Side-chain replacements in a nanobody against a Hymenobacter DUF6984 protein

The target is a DUF6984 family protein from Hymenobacter, possibly a single domain of it: MSRPLTAKEHFLVTLLLTGTAYADQLLPCLSEQRVTEMGDGSMGSVQFYPPSVNAERRFGDAVAEVWLKDEDGMSVLVTLLVDQHGQLHELDVWKVDFSPTVNLQIPSCN

The starting binder is a nanobody of 114 residues: QVQLVETGGGLVQPGGSLRLSCTASGFTFSKFRMTWYRQAPGKQRELVAVILADGSFANYTDSVRGRFTISRDNTKNMVYLQMNSLKPEDTAVYYCNVRFFDSWGQGTQVTVSS

Predicted structure:
Amino acid sequence: MSRPLTAKEHFLVTLLLTGTAYADQLLPCLSEQRVTEMGDGSMGSVQFYPPSVNAERRFGDAVAEVWLKDEDGMSVLVTLLVDQHGQLHELDVWKVDFSPTVNLQIPSCN
Amino acid sequence: QVQLVETGGGLVQPGGSLRLSCTASGFTFSKFRMTWYRQAPGKQRELVAVILADGSFANYTDSVRGRFTISRDNTKNMVYLQMNSLKPEDTAVYYCNVRFFDSWGQGTQVTVSS
Repeated sequence: MSRPLTAKEHFLVTLLLTGTAYADQLLPCLSEQRVTEMGDGSMGSVQFYPPSVNAERRFGDAVAEVWLKDEDGMSVLVTLLVDQHGQLHELDVWKVDFSPTVNLQIPSCN
Repeated sequence: QVQLVETGGGLVQPGGSLRLSCTASGFTFSKFRMTWYRQAPGKQRELVAVILADGSFANYTDSVRGRFTISRDNTKNMVYLQMNSLKPEDTAVYYCNVRFFDSWGQGTQVTVSS
């Protein structure tokens, strides 16, 4: 079942979009975006709910990435992806030891 | 189209070594982290090792840490897995993968048996 972005997710997507060629199109629509949680072992990856039911969506491009720290001190790489049409596709969250994310540390949300 | 071709598998005695190679094409290889997986008969595919796009960091599942080394050559679009001190439990088909694409190669068989 889809849900809105959390405050942490919204901040991360904003951070990753800012300064990119995608910012003007995608930033204004973030509060309306919905996501589903991915089966990634509870690291926190989400897939953006498609705006069209008939569109085949596949990976298009990796827009930007940022290194963060989890509460347990492990490094986490967060990557924003768009589909082949330049629409938000996935927020990938990869923790370097593959363990579940406890509490991802985000400077503006602490 | 994304293609991943694994080579270098074979039959080896316990304690032996093998070096696996993966040739990648159809995407900007240097932009993406690469992963090795393995699948033993009757088991789910499991993650073995990961290396960042620029090669600056690598990590491993606990069962292979200290014995396997992942590396990459971005000028040749290749990723490698050096496997040392091989054990019978390392027997599996080994696959390289890039997470964001829905594409897998045929894999390469590694068999560790006396």

The site combines strands and loops. In the binder's CDR2, Val50, Leu52 and Phe57 cover a hydrophobic patch formed by target Trp67, Trp94, Val96 and Phe98. Binder Phe32, Phe100 and Phe101 gather around target Phe59, while binder Lys31, Arg33 and Arg99 pair with the target's Asp61, Glu90 and Asp92. Numbering runs sequentially along each chain.

Nothing here was measured: all structures and effects on binding are computed predictions. Each variant is built on the best design so far, called the baseline.

Lys31Ile/Arg99Lys alters the salt bridges from binder Lys31 to target Asp61 and from binder Arg99 to target Glu90 and Asp92. Relative to the baseline, it is predicted to bind worse, and it is dropped. No reliable pose emerges. Isoleucine cannot pair with an acid and lysine has less reach than arginine, but either could be responsible.

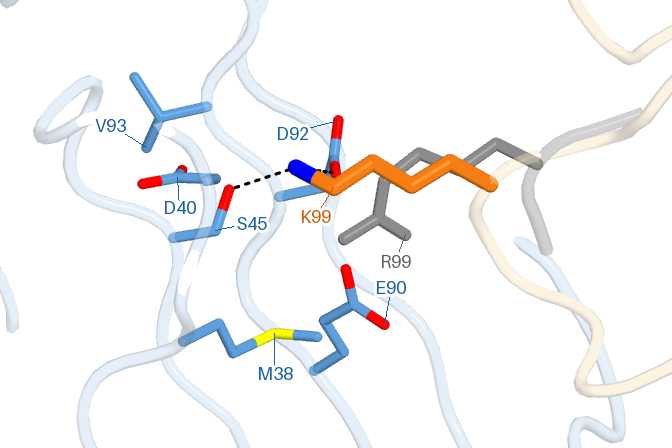
Arg99Lys near target Glu90 and Asp92, with the old side chain gray, the new one orange and target residues blue. Only one of the repeated predictions is pictured each time, with dashes for its possible hydrogen bonds; some don't hold up in repeat predictions, and the text doesn't count them.

Val50Leu/Leu52Trp enlarges two CDR2 residues that both touch target Trp94, with Val50 also meeting target Phe98 and Leu52 target Trp67. Predicted affinity falls, and the baseline stays. The pose is uncertain, perhaps because the added bulk crowds the target's rings.

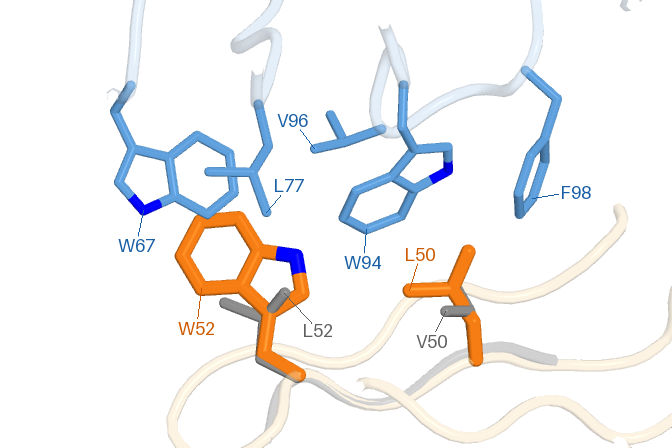
Val50Leu/Leu52Trp laid onto the baseline pose, beside target Trp67, Trp94 and Phe98.

Arg99Thr replaces the arginine bridging target Glu90 and Asp92 with a short, neutral residue. The variant's computed affinity increases, and it becomes the baseline. Thr99 packs against target Leu81 and Glu90, and the pose shifts. Binder Val2 and Phe27 reach target Phe59, and binder Phe32 reaches target Asp61, while binder Phe100 leaves target Phe59, Thr79 and Leu81. A compact side chain may permit a fit worth more than the salt bridges.

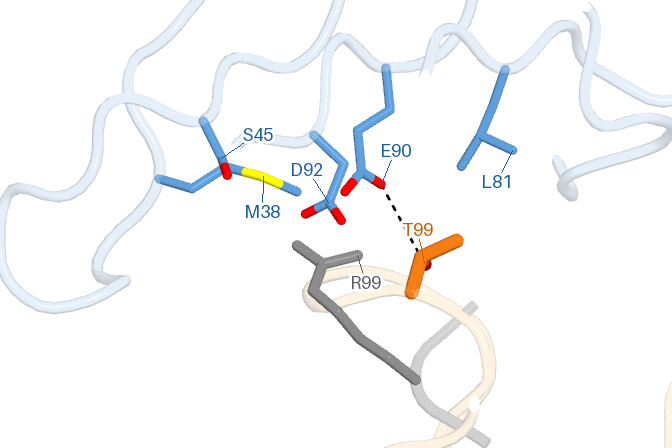
Arg99Thr with target Leu81, Glu90 and Asp92.

Phe101Leu removes a CDR3 ring that now rests on target Met38 and Gln47. Modelled binding gets much worse, so the replacement is discarded. With no dependable pose the cause is unclear, but hydrophobic character alone is evidently insufficient here.

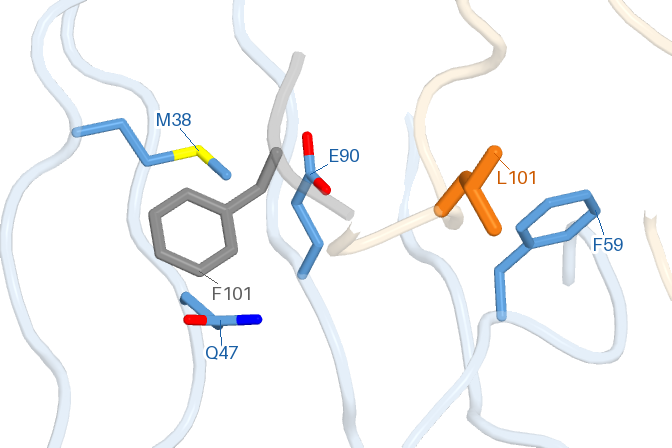
Phe101Leu laid onto the baseline pose, near target Met38 and Gln47.

Thr99Trp puts a large ring where threonine meets target Leu81 and Glu90. This variant is expected to bind worse than the baseline, and Thr99 stays. The model cannot place it with confidence. Since threonine also outperforms arginine, the position seems to suit a small residue.

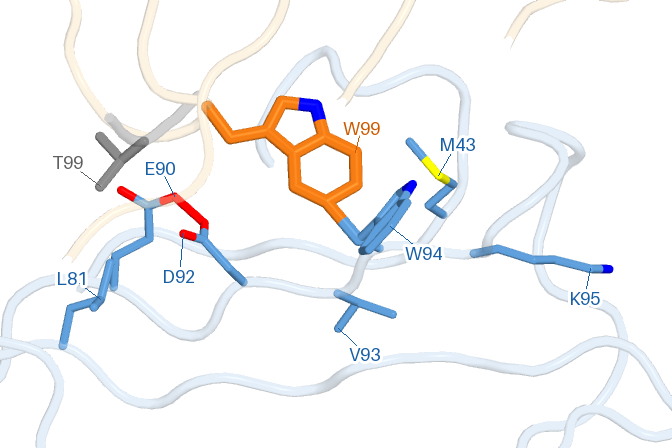
Thr99Trp among target Leu81, Glu90, Asp92 and Trp94.

Phe101Ser/Asp102Asn changes the ring on target Met38 and Gln47, together with an aspartate that packs against target Arg58 and His89 and hydrogen-bonds to the latter. Predicted affinity falls sharply, and neither replacement is kept. The pose is unresolved. Losing negative charge beside a target arginine may hurt, though its effect cannot be separated from losing the ring.

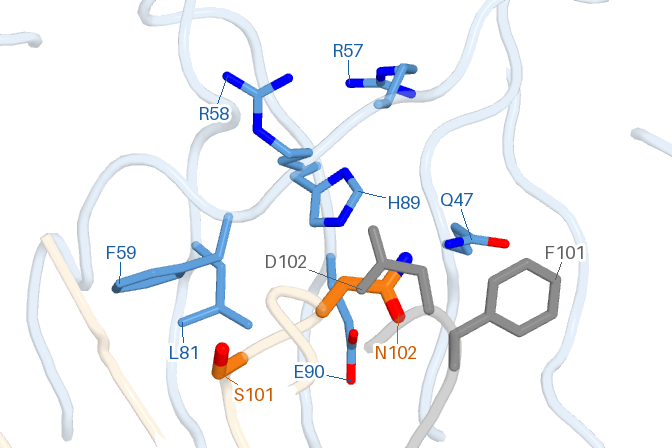
Phe101Ser/Asp102Asn near target Gln47, Arg58 and His89.

Leu52Thr/Phe101Asp makes two hydrophobic positions polar: Leu52 lies on target Trp67 and Trp94, and Phe101 on target Met38 and Gln47. Computed affinity increases, and both replacements enter the baseline. Thr52 keeps only target Trp94 and Asp101 only target Met38, which binder Phe100 no longer touches. These reduced contacts do not explain the gain, but they show that the ring at 101 is dispensable in this combination.

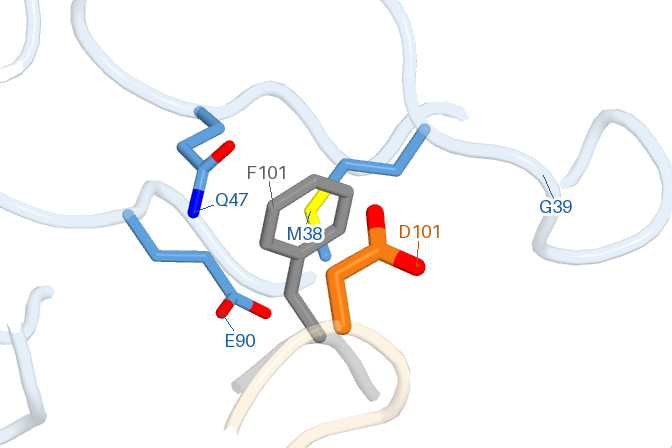
Phe101Asp with target Met38, Gln47 and Glu90.

Val50Ile/Asn59Tyr/Asp102Ile alters three interface positions. Binder Val50 touches target Trp94 and Phe98, and binder Asn59 packs on target Val96 and hydrogen-bonds to its backbone. Binder Asp102 rests against target Arg58 and hydrogen-bonds to target His89 and the Phe59 backbone. Binding is predicted to get much worse, and the baseline stands. No trustworthy pose results. Isoleucine cannot make the aspartate's side-chain hydrogen bonds, one of several possible causes.

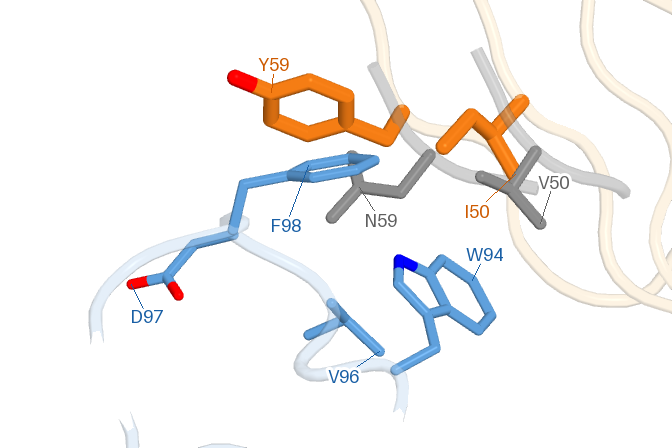
Val50Ile and Asn59Tyr beside target Trp94, Val96 and Phe98.

Thr28Ile/Asn59Tyr changes a CDR1 threonine with no steady target contact and the asparagine bonded to the backbone of target Val96. Relative to the baseline, it is predicted to bind far worse and is set aside. Its pose is also uncertain. The asparagine's hydrogen bond may matter in this setting, although neither replacement is isolated.

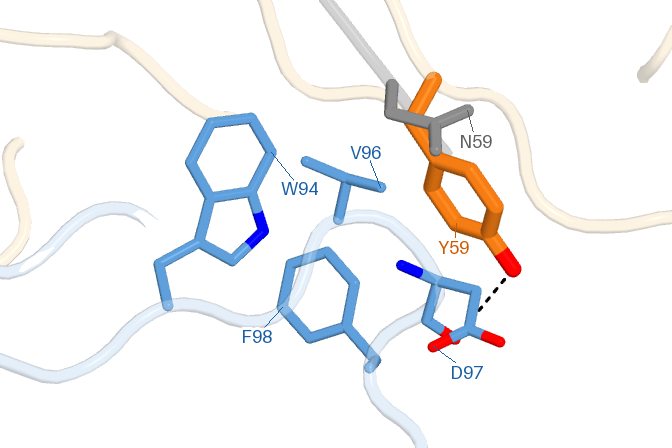
Asn59Tyr near target Val96, Asp97 and Phe98.

Lys31His/Arg33Leu replaces the binder's partners for target Asp61 and Asp92; Arg33 also lies against target Trp94. Predicted affinity drops steeply, so both original residues remain. The model finds no convincing pose. Leucine is uncharged and histidine mostly so, which plausibly leaves both acids poorly compensated.

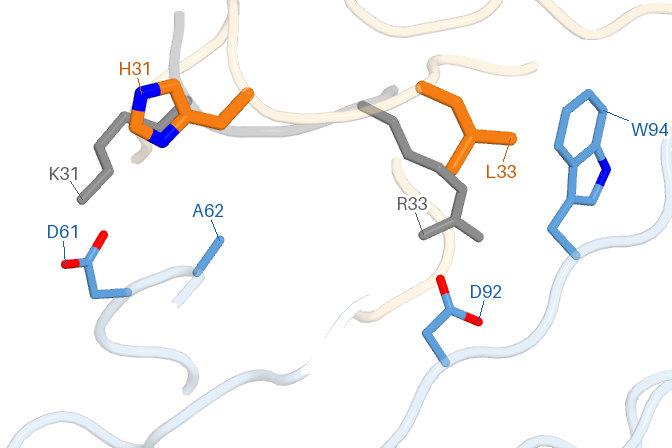
Lys31His/Arg33Leu with target Asp61, Asp92 and Trp94.

Asn59Tyr/Phe100Tyr replaces the asparagine at target Val96 and a phenylalanine now touching only target Gly39. Computed affinity increases, giving a new baseline. Binder Tyr59 gives up the backbone bond but spreads across target Val96, Asp97 and Phe98. Binder Tyr100 packs against target Phe59, Leu81, Glu90 and Asp92 and hydrogen-bonds to Asp92. Binder Asp101 gains target Phe59, while binder Thr61, Thr99 and Asp102 lose their links to target Phe98, Glu90 and His89, respectively.

Tyrosine seems suited to position 100 because it offers a ring to the hydrophobic residues and a hydroxyl to the acid. Given its earlier showings, binder Tyr59 may depend on the replacements accompanying it.

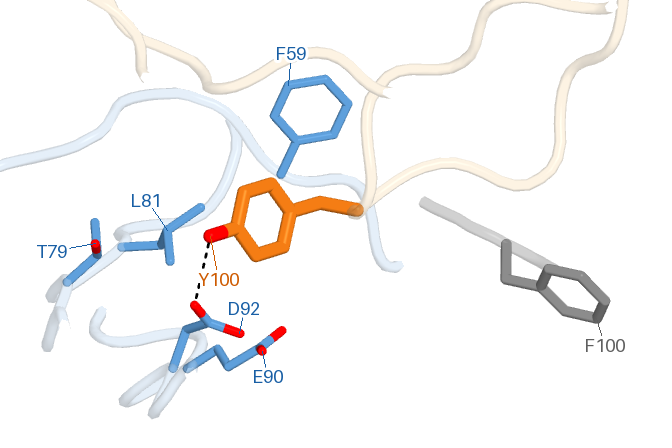
Phe100Tyr with target Phe59, Leu81 and Asp92, the earlier binder laid onto the variant's pose.

Phe32Tyr/Tyr59Phe adds a hydroxyl to the ring touching target Phe59, Asp61, Ala62 and Leu81, and removes one from the ring on target Val96, Asp97 and Phe98. Modelled binding gets worse, and the baseline is retained. Binder Tyr32 hydrogen-bonds to the backbone of target Ala62 but loses Asp61 and Leu81, and the new phenylalanine loses target Val96. Binder Phe57 also leaves target Trp67, and binder Tyr100 leaves target Glu90. The added hydrogen bond apparently cannot repay the lost packing.

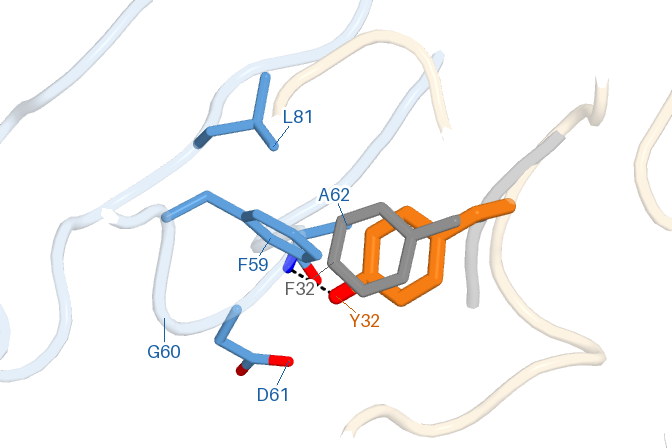
Phe32Tyr with target Phe59, Asp61, Ala62 and Leu81.

Lys31Val/Tyr59Ile/Asp101Tyr changes the lysine paired with target Asp61, the tyrosine over target Val96 to Phe98, and the aspartate against target Phe59. It is expected to bind far worse than the baseline and is not carried forward. No pose is well supported. Valine offers Asp61 no polar partner and isoleucine lacks a flat face, but the cause remains unassigned.

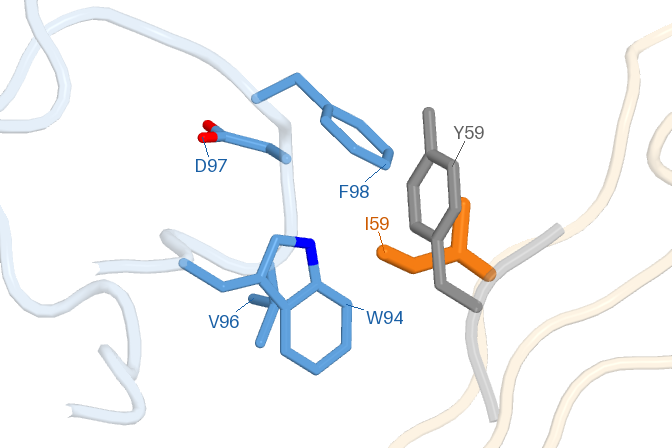
Tyr59Ile beside target Val96, Asp97 and Phe98.

Lys31Arg/Tyr59His changes the residues opposite target Asp61 and the Val96 to Phe98 loop. Predicted affinity falls greatly, leaving the baseline in place. Arg31 keeps the salt bridge and His59 the packing, and they add hydrogen bonds to the backbones of target Ala62 and Val96, respectively. Binder Tyr100, however, loses its hydrogen bond to target Asp92. That may contribute, but the contacts hardly explain so large a drop.

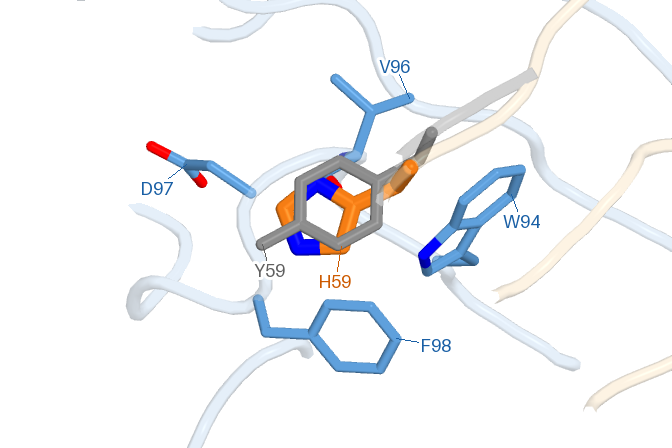
Tyr59His with target Val96, Asp97 and Phe98.

Lys31Asn/Phe32Val/Val98Leu replaces the lysine bridging target Asp61, the ring on target Phe59, Asp61, Ala62 and Leu81, and a CDR3 valine touching target Phe59. Computed affinity increases, and all three join the baseline. Asn31 hydrogen-bonds to target Asp61 and the Ala62 backbone, while binder Val32 and Leu98 both pack on target Phe59. Binder Val2, Thr52 and Tyr59 lose target Phe59, Trp94 and Asp97, respectively. The smaller CDR1 residues may fit more closely, and a neutral polar group apparently suffices at Asp61, though no replacement earns the credit alone.

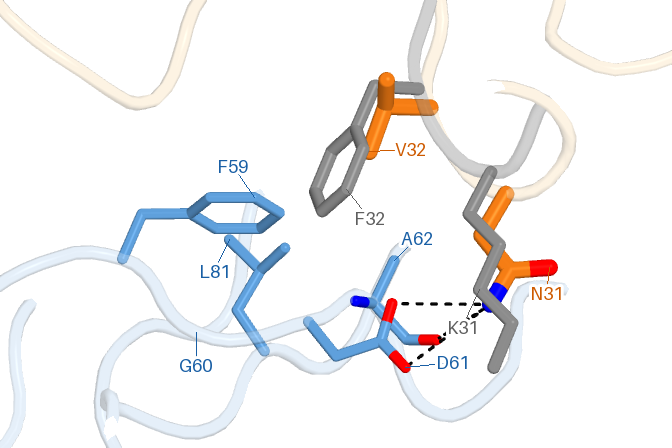
Lys31Asn and Phe32Val with target Phe59, Asp61 and Ala62.

Thr28Ile/Leu98Val changes a threonine that grazes target Asp61 and the leucine on target Phe59. Predicted binding stays about where it was, so the baseline is unchanged. Ile28 packs against target Asp61, and binder Val98 only brushes target Phe59, which binder Asp101 now contacts. Asn31 loses its bond to the target Ala62 backbone. These gains and losses seem to cancel.

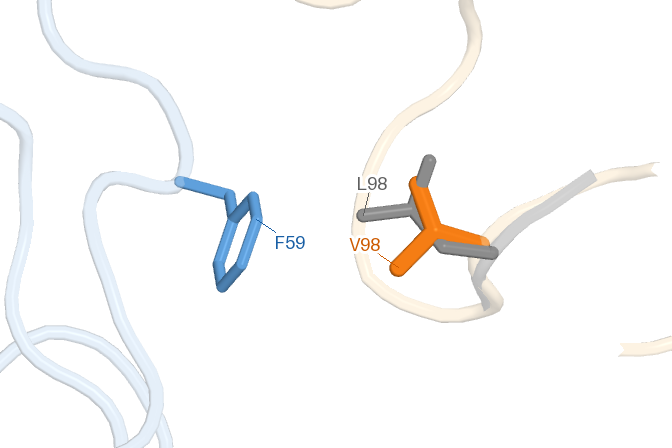
Leu98Val beside target Phe59.

Thr28Ile alone changes just that threonine at the edge of target Asp61. It is predicted to bind about as well as the baseline and is not adopted. Ile28 again gains packing on Asp61 while Asn31 loses its backbone bond, apparently an even trade. Comparison with the preceding variant suggests that leucine and valine serve similarly at binder position 98.

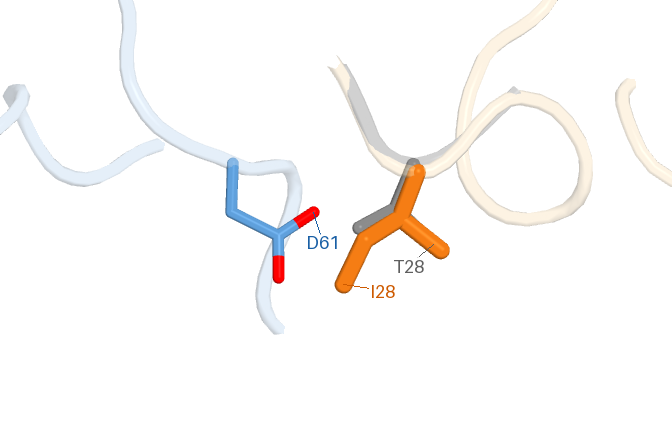
Thr28Ile beside target Asp61.

The best design carries Lys31Asn/Phe32Val/Leu52Thr/Asn59Tyr/Val98Leu/Arg99Thr/Phe100Tyr/Phe101Asp. Its interface is modelled with confidence, and it is predicted to bind far better than the start.

Its sequence is: QVQLVETGGGLVQPGGSLRLSCTASGFTFSNVRMTWYRQAPGKQRELVAVITADGSFAYYTDSVRGRFTISRDNTKNMVYLQMNSLKPEDTAVYYCNLTYDDSWGQGTQVTVSS

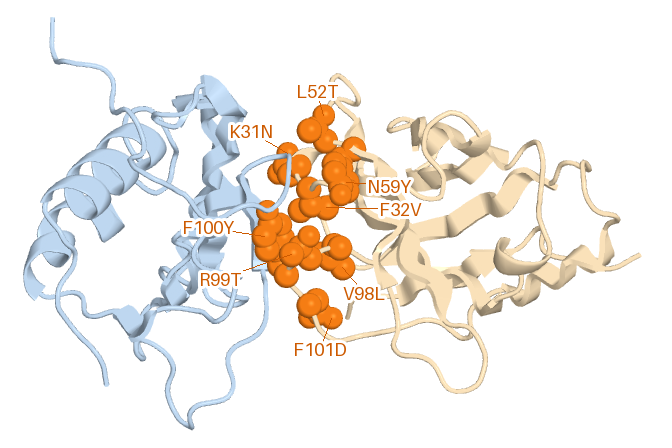
The final complex, with the target pale blue, the binder pale orange and side chains that differ from the start as orange spheres.

The predictions favor a binder that covers two aromatic regions of this target. Target Phe59 takes hydrophobic side chains from binder Phe27, Val32 and Leu98, along with Tyr100, whose ring also reaches target Leu81 and Asp92. The target's Trp67, Trp94 and Phe98 patch takes compact residues at binder positions 50 and 52, supported by Leu47 and the rings of Phe57 and Tyr59. Among the acids, target Asp92 keeps its salt bridge with binder Arg33, whereas target Asp61 is served by hydrogen bonding from binder Asn31. A small residue such as threonine is favored at binder position 99.

The predictions disfavor bulk at binder position 99 and leucine in place of phenylalanine at 101. Less certainly, because the replacements came in groups, they argue against enlarging binder positions 50 and 52, making 31 or 33 hydrophobic, and removing the binder's Asp102.